# Substitutions in an antibody Fv against a predicted Bacillota redox protein

The starting design is an antibody Fv modelled across the loops and helices of a predicted redox protein from Bacillota.

Target: MDKTVDARGLLCPEPVLLTKKAIEKEKGGTIRVLVDNNAARENVTRLAKSLGWNITITTREDEYEIVLTK

Starting design: VH: QVQLVESGGGVVRPGRSLRLSCAASGFTVSSSYMNWVRQAPGKGLEWVAYISSRGGKKYYRDSVKGRFTISRDDSKNTLYLQMNSLRTEDTAVYYCARSEELETENGNYTYAMGVWGLGTTVTVSS VL: DIVMTQSPLSLSVTPGEPASISCRSSQSLDESVLNFLLDWYLQKPGHSPQLLIYLVSNRFSGVPDRFSGSGSGTEYTLKISRVEAEDVGVYYCMQLLHPPHTFGQGTKLEIK

Predicted starting complex, target first:
């Protein structure tokens, strides 16, 4: 099953820390990251791109789902 | 202009309750991350709680968990701190603060408490 | 909880002279995207706290360039190149790596 990282309600740096742990553990596949602020979206995206992941962002109401694939 | 004004402080005995208010102007509380920070007399700053934007997620320091509740009222654009079962160690000036989204020189983003209220004093004594 | 330790706890400075305040954390504040997660606040006498520096070295809007921050790992420093009378107050460092976010105990700056 794909890994989900729920970082909603968390401010910098928690969303990036949690995402980095998931990336290091999974090494590839699909990781779904849930965030609820712009800084988290931007920082998670920047981290994932720097580590070679593809990114798709979906807005769900007032939250973002960031899907990482490699 | 962005402004925060706390009220509701007072002198109460241990075991009683108080509700603090933080009235906001110049921005919408419901779309912001908001904090309560306290300062005991002659002491340093201590983070107490925050509430996420849209109000769904709440976080507390351990010493107040279960006794304090952070909340907001969107119709009044006001942040609250309900303080139950007060103890003498809760005696402090209580500040509300807004977490600001800030860009770094490298184009990353962070949050820091850039807007602070004036504070309201809570004294818990017998 | 991450413990933040400031030194000195108090200092007296002649106007126009430099000041240096240290902050040590109980563990590294490293974060791969943002580097080191340490902010500085000032509380002037009779006032609310105000943000000075975020993420070690970024000055908040309106903060004079005589304030600078540096550091990495577990050691951080706030410097004031030439202290002015308006700089009196208590300086706090704060870590934001892990909740609960924690402050140092404060450094009181006074004018001689």
């Amino acid at each position: 099953m794909d890994k989900t990282v729920d970082a909603r309600g968390l401010l910098c740096p928690e969303p990036v820390l949690l995402t980095k742990k998931a990336i290091e553990k999974e090494k590839g596949g699909t990781i779904r990251v849930l965030v609820d602020n712009n800084a988290a979206r931007e920082n998670v995206t920047r981290l994932a791109k720097s580590l070679g992941w593809n990114i798709t962002i979906t807005t769900r109401e007032d939250e973002y789902e960031i899907v990482l694939t490699k | 202009q962005v402004q925060l004004v706390e009220s509701g402080g007072g002198v109460v005995r241990p075991g009683r309750s108080l509700r603090l208010s933080c009235a906001a102007s110049g921005f919408t509380v419901s779309s912001s991350y908001m904090n309560w920070v306290r300062q005991a007399p002659g002491k340093g700053l201590e983070w107490v709680a925050y509430i996420s934007s849209r109000g769904g997620k709440k976080y507390y320091r351990d010493s107040v968990k279960g006794r304090f509740t952070i909340s907001r009222d969107d119709s009044k654009n006001t942040l609250y701190l309900q303080m139950n079962s007060l103890r003498t160690e809760d005696t402090a000036v209580y500040y509300c603060a807004r977490s600001e989204e800030l860009e770094t020189e490298n184009g990353n983003y962070t949050y820091a408490m850039g807007v602070w209220g004036l504070g309201t004093t809570v004294t818990v004594s017998s | 909880d991450i413990v933040m330790t400031q030194s000195p706890l108090s200092l007296s400075v002649t106007p126009g002279e430099p000041a240096s305040i240290s902050c040590r954390s109980s563990q590294s504040l490293d974060e791969s995207v943002l580097n080191f997660l340490l902010d500085w606040y000032l509380q002037k006498p009779g006032h609310s706290p105000q943000l000075l520096i975020y993420l070690v070295s970024n000055r908040f809007s309106g903060v004079p360039d005589r304030f600078s921050g540096s550091g990495s790992g577990t050691e951080y420093t706030l410097k004031i190149s030439r202290v002015e009378a308006e700089d009196v107050g208590v300086y706090y460092c704060m870590q934001l790596l892990h909740p609960p976010h924690t402050f140092g105990q404060g450094t009181k700056l006074e004018i001689k």

All structures and outcomes here are computed predictions, untested by experiment. Numbering is sequential along each chain. Binder residues are marked HC (heavy chain) or LC (light chain), and unmarked residues are the target's.

HC Tyr33 lies against Gly9 and Leu11 and hydrogen-bonds to Asp36 and Asn37, while HC Arg54 forms a salt bridge with Asp62. CDR-H3 reaches from Leu11 to the helix carrying Ala39, Asn43 and Arg46. CDR-L1 covers a largely hydrophobic patch that includes Pro13, Val16, Leu17 and Leu47.

## HC E101R with LC L96R, L97N, H98S

This variant shows poorer predicted binding. HC Glu101 in CDR-H3 originally hydrogen-bonds to the Ala39 backbone, and the three CDR-L3 residues only graze the target. Arginine reverses the glutamate's charge, but the mutant cannot be placed reliably, so the cause is unresolved. The starting design remains the incumbent, the best so far.

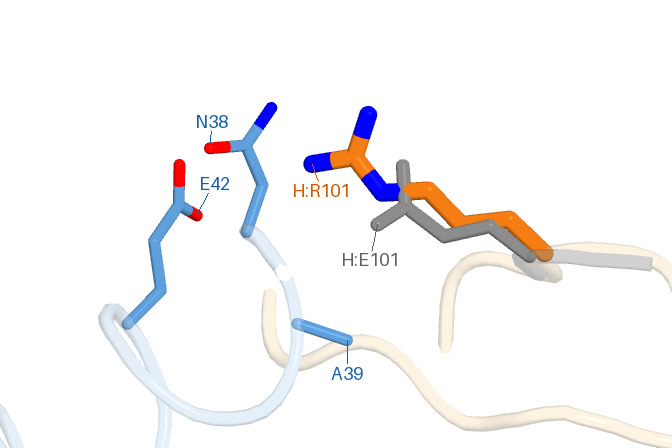
HC E101R, with the old side chain in gray, the new one in orange and target Asn38, Ala39 and Glu42 in blue. Throughout, dashed lines are the polar contacts of just the one model drawn; only those that persist from model to model count as bonds in the text.

## HC K57N, E101L with LC L34I

Relative to the incumbent, these substitutions lower predicted affinity. Beforehand, HC Lys57 touches Gly9 and LC Leu34 touches Cys12. A leucine side chain cannot reproduce the hydrogen bond of HC Glu101, which may contribute, although no dependable pose emerges.

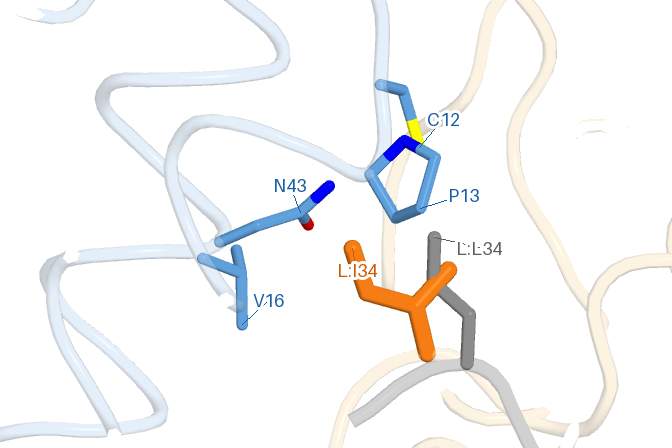
LC L34I beside Cys12, Pro13, Val16 and Asn43.

## HC Y50E, S53G, Y59D, Y111F

Quadruple mutant | predicted affinity flag: DOWN. In the incumbent, HC Tyr59 rests on Leu10, HC Tyr50 and HC Ser53 skim the surface, and HC Tyr111 meets Leu11, Asn37 and Ala39. Two new carboxylates may suit the leucine-bearing loop poorly, but the mutant's placement is uncertain.

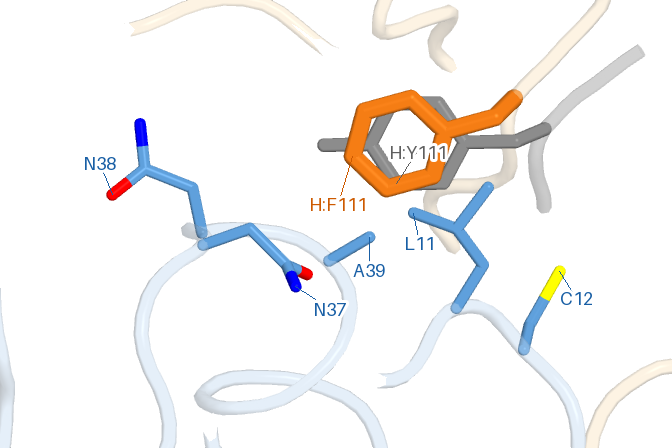
HC Y111F among Leu11, Cys12, Asn37 and Ala39.

## HC Y109F with LC E31D, F36N, L37F

This variant shows about the same predicted binding and is not kept. HC Phe109 retains the tyrosine's contacts with Ala39, Glu42 and Asn43, suggesting that they need no hydroxyl. LC Phe37 adds Cys12, the shorter LC Asp31 loses Pro13 and Val16, and LC position 36 stays unengaged. Gains and losses may cancel.

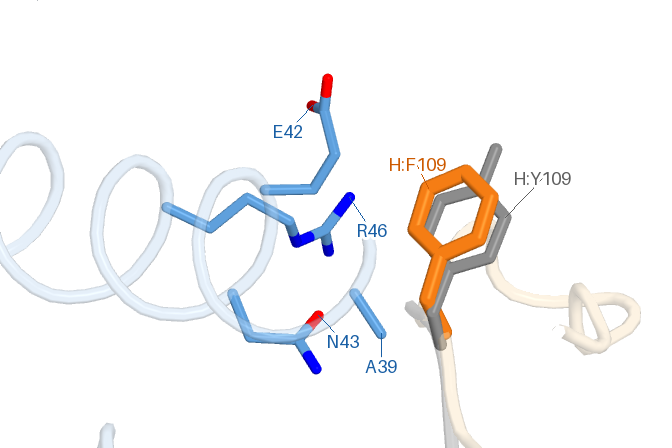
HC Y109F beside Ala39, Glu42, Asn43 and Arg46.

## HC S52K, R54K with LC S32E, L97I

With the incumbent as the baseline, this set lowers modelled affinity. It alters HC Ser52 against Gly9, the HC Arg54 salt bridge, LC Ser32 against Lys20 and the peripheral LC Leu97. Lysine may be too long for the space beside Gly9, though no trustworthy pose confirms this.

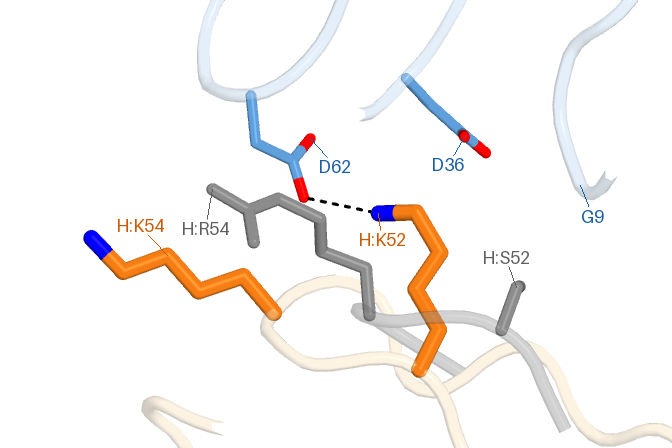
HC R54K and S52K near Gly9, Asp36 and Asp62.

## HC G55R with LC S32P

Double mutant | predicted affinity flag: UP. Where glycine makes no lasting contact, HC Arg55 reaches from CDR-H2 to form a salt bridge with Glu63, also lying against Arg8 despite their like charges. LC Pro32 keeps Lys20 and adds Val16, a suitable partner for its nonpolar ring. Either change could account for the gain, and both enter the incumbent.

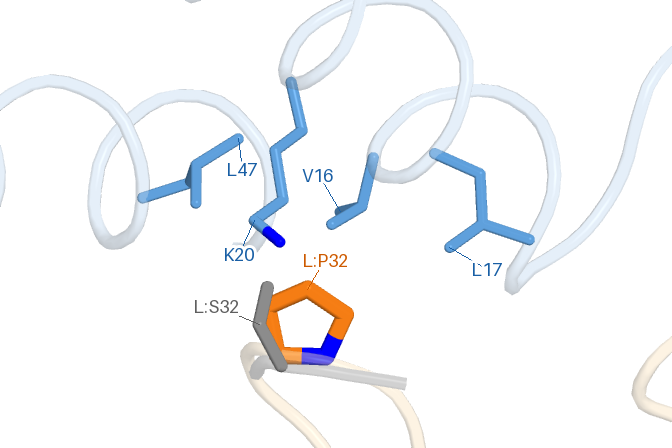
LC S32P beside Val16, Leu17, Lys20 and Leu47.

## HC Y111F with LC V33L, L37Y

This variant shows better predicted binding and becomes the incumbent. HC Phe111 and LC Tyr37 keep their predecessors' contacts and both add Cys12, plausibly enclosing it more snugly with their rings. LC Leu33 gives up Val16 but stays on Asn43, Arg46 and Leu47. Elsewhere, HC Lys57 gains a salt bridge to Asp6. The earlier loss involving HC Y111F may therefore reflect its companions.

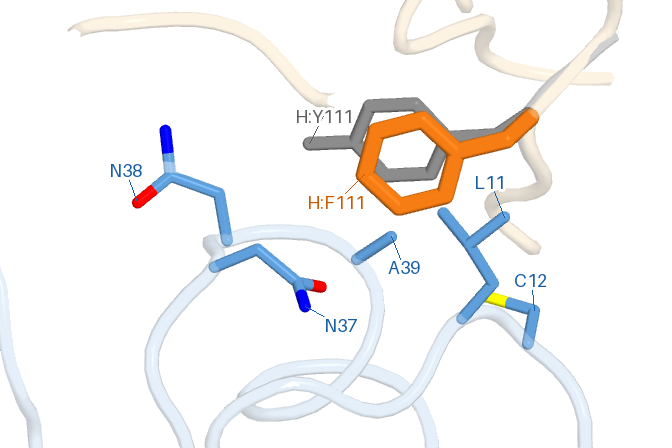
HC Y111F with Leu11, Cys12, Asn37 and Ala39.

## HC S52R, N108D, T110Y with LC E31L

Against the incumbent, these substitutions sharply lower predicted affinity. The replaced residues include HC Asn108, which hydrogen-bonds to Arg46, and LC Glu31, which touches Pro13. Enlarging HC Ser52 beside Gly9 and HC Thr110 near Cys12 could crowd the interface, but the complex is too uncertain to tell.

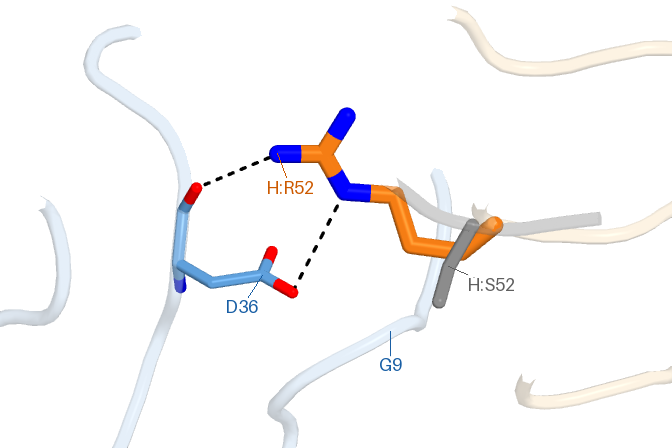
HC S52R near Gly9 and Asp36.

## HC R55E, Y109L with LC P32S

Triple mutant | predicted affinity flag: DOWN. HC Glu55 puts a negative charge beside Glu63 in place of the salt bridge. LC Ser32 only brushes the helix on which proline sits closely. HC Leu109 preserves the tyrosine's contacts and adds Asn38, making the other two substitutions the likelier causes.

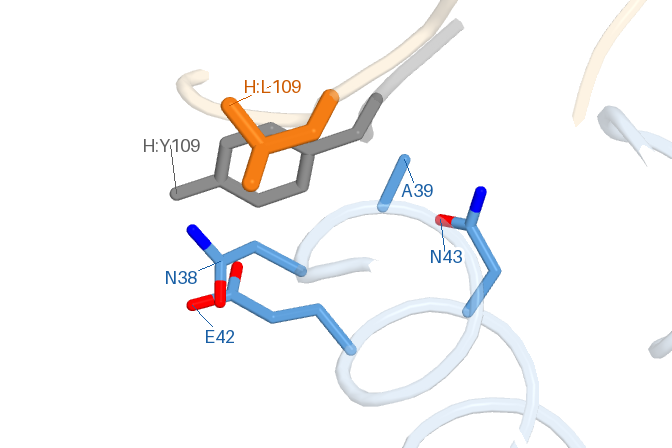
HC Y109L beside Asn38, Ala39, Glu42 and Asn43.

## HC Y33H, R55D, E101Y

This variant shows much poorer predicted binding. In the incumbent, HC Tyr33 of CDR-H1 hydrogen-bonds to Asp36 and the Gly9 and Leu10 backbone, HC Arg55 pairs with Glu63, and HC Glu101 bonds to the Asn38 and Ala39 backbone. Disturbing all three polar anchors may explain why no credible pose results.

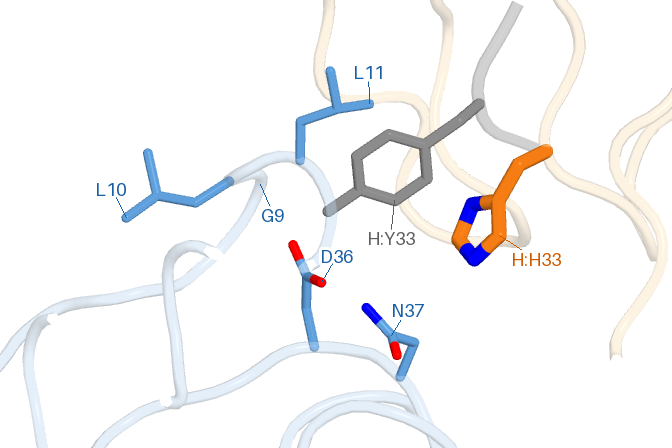
HC Y33H among Gly9, Leu10, Leu11 and Asp36.

## HC Y33F, Y50G with LC E31D, Y37V

Compared with the incumbent, this combination lowers computed affinity. Lacking the hydroxyl, HC Phe33 loses the tyrosine's hydrogen bonds and touches only Leu11. HC Gly50 abandons Gly9 and Leu11, and both LC positions lose Pro13. The pose shifts, with HC Arg54 taking over Glu63 from HC Arg55, so individual effects are hard to separate.

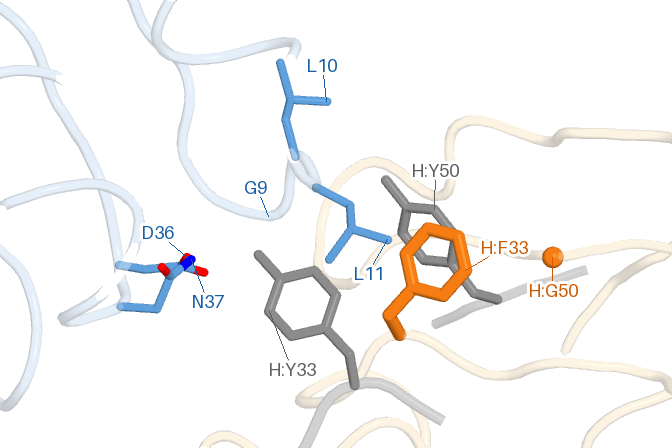
HC Y33F and Y50G near Gly9, Leu10, Leu11 and Asp36.

## HC V29F with LC D30L

Double mutant | predicted affinity flag: UP. Neither position, in CDR-H1 and CDR-L1 respectively, holds a stable target contact before or after, and HC Tyr50 loses its hydrogen bond to Gly9. The contacts do not explain the gain. Both substitutions are carried forward.

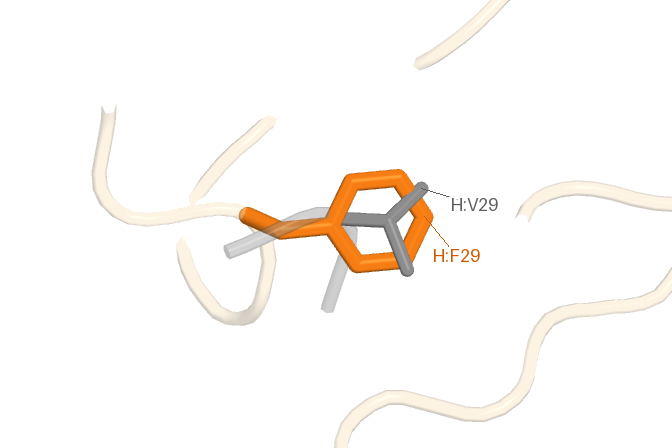
HC V29F, with no target residue near enough to draw.

## HC F111L with LC L33F

This variant shows far poorer modelled binding. HC Leu111 keeps Leu11 and Cys12 but no longer reaches Asn37 or Ala39. LC Phe33 leaves Val16, Asn43 and Arg46, resting on Leu47 and Leu51, and HC Glu101 also loses Ala39. One site may need a ring's breadth while the other accommodates it badly.

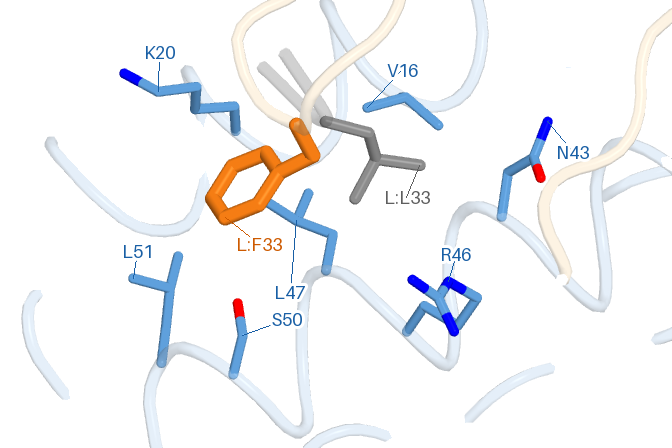
LC L33F among Val16, Asn43, Arg46, Leu47 and Leu51.

## HC R55K with LC L33M

Relative to the incumbent, this pair lowers predicted affinity. HC Lys55 retains the Glu63 salt bridge but loses arginine's packing against Arg8 and Glu63, while LC Met33 touches the same residues as leucine. This suggests that the flat guanidinium group offers more than charge, though methionine's flexibility could also carry a cost.

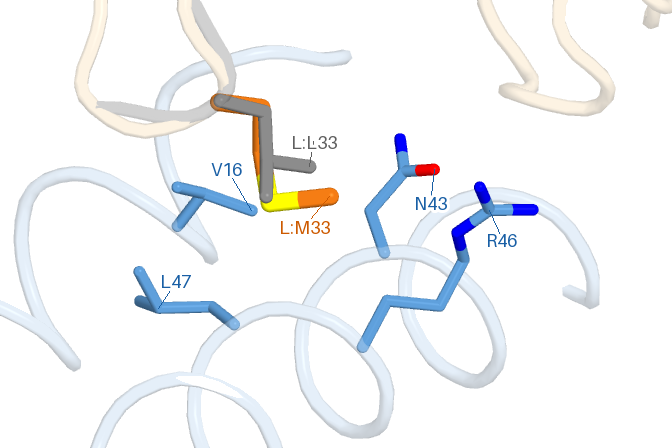
LC L33M beside Val16, Asn43, Arg46 and Leu47.

## HC Y33R, S53E, Y59R

Triple mutant | predicted affinity flag: DOWN, by a wide margin. Both tyrosines hydrogen-bond to the Gly9 backbone and lie against Leu10 in the incumbent, while HC Ser53 sits near Asp36. Arginines may fit that loop poorly and glutamate may repel Asp36, but the mutant has no reliable placement.

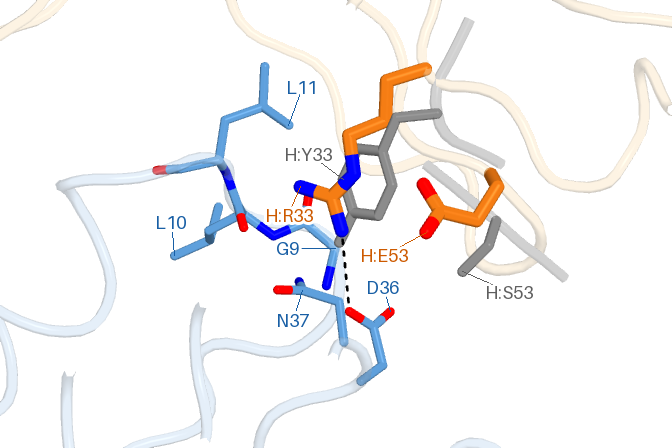
HC Y33R and S53E near Gly9, Leu10, Leu11 and Asp36.

## LC E31D, L33N, L97F, P99V

This variant shows better predicted binding, and all four substitutions join the incumbent. LC Asn33 gives up Val16 but hydrogen-bonds to the backbone of Asn43 and Leu47 while staying against Arg46. In CDR-L3, LC Phe97 turns a glancing contact into packing on Pro13 and Leu17. LC Asp31 keeps Pro13, and LC Val99 loses proline's contact with Glu14. The new hydrogen bonds and ring are plausible contributors, although neither is tested alone.

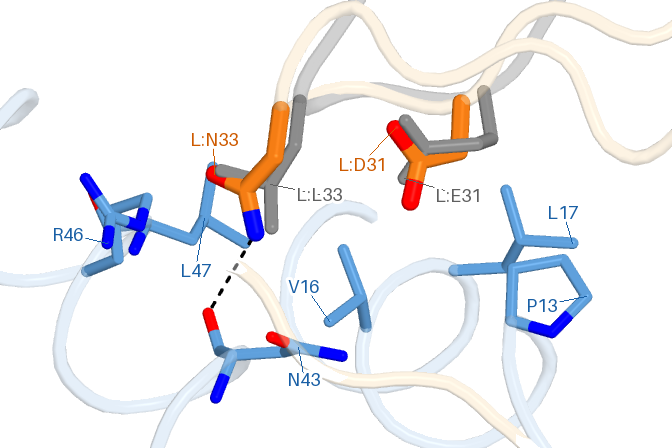
LC L33N and E31D with Pro13, Val16, Asn43, Arg46 and Leu47.

## HC K57W with LC N33E, F97W

With the incumbent as the baseline, this set greatly lowers expected affinity. LC Glu33 gains a salt bridge to Arg46 but forfeits the backbone hydrogen bonds, probably because a carboxylate cannot donate them. HC Trp57 loses lysine's bond to the Arg8 backbone, and HC Tyr59 loses its bond to Gly9. LC Trp97 keeps Pro13 and Leu17, so lost hydrogen bonding seems the likelier explanation.

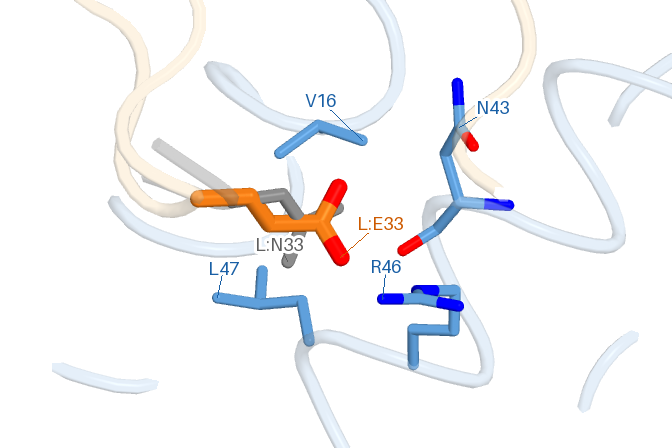
LC N33E beside Val16, Asn43, Arg46 and Leu47.

## The final design

The best design carries HC V29F, G55R and Y111F with LC D30L, E31D, S32P, V33N, L37Y, L97F and P99V. Its predicted binding is far better than the starting design's, and its interface is modelled with confidence.

Final design: VH: QVQLVESGGGVVRPGRSLRLSCAASGFTFSSSYMNWVRQAPGKGLEWVAYISSRRGKKYYRDSVKGRFTISRDDSKNTLYLQMNSLRTEDTAVYYCARSEELETENGNYTFAMGVWGLGTTVTVSS VL: DIVMTQSPLSLSVTPGEPASISCRSSQSLLDPNLNFYLDWYLQKPGHSPQLLIYLVSNRFSGVPDRFSGSGSGTEYTLKISRVEAEDVGVYYCMQLFHVPHTFGQGTKLEIK

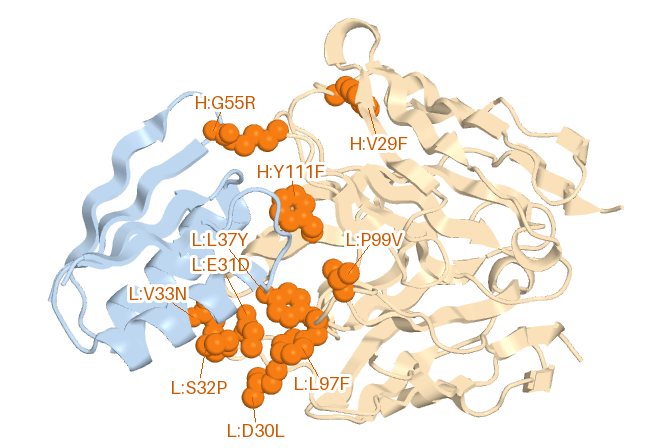
The final complex, with the target in pale blue, the binder in pale orange and side chains changed from the start as orange spheres.

## What this target wants

Every mutant combines substitutions, so preferences at single positions are inferences. Along the loop from Gly9 to Leu11, the predictions favor tyrosines that both pack and hydrogen-bond to backbone, at HC 33, 50 and 59, with a small residue at HC 52. They favor arginines at HC 54 and 55 opposite Asp62 and Glu63, and HC Lys57 at the Arg8 backbone. In CDR-H3, HC Glu101 and HC Asn108 supply hydrogen bonds to Ala39 and Arg46, HC 109 provides packing and a backbone bond to Asn43, and HC Phe111 spans Leu11 to Ala39.

On the light chain, the predictions favor rings over the hydrophobic patch: LC Pro32 on Val16 and Leu17, LC Tyr37 on Cys12 and Pro13, and LC Phe97 on Pro13 and Leu17. LC 33 suits a compact, neutral side chain, with asparagine adding backbone hydrogen bonds.

The poorer mutants argue against replacing the loop-binding tyrosines or HC Glu101, lengthening HC 52, putting an acid at HC 55, removing the ring at HC 111, or placing a long or aromatic side chain at LC 33.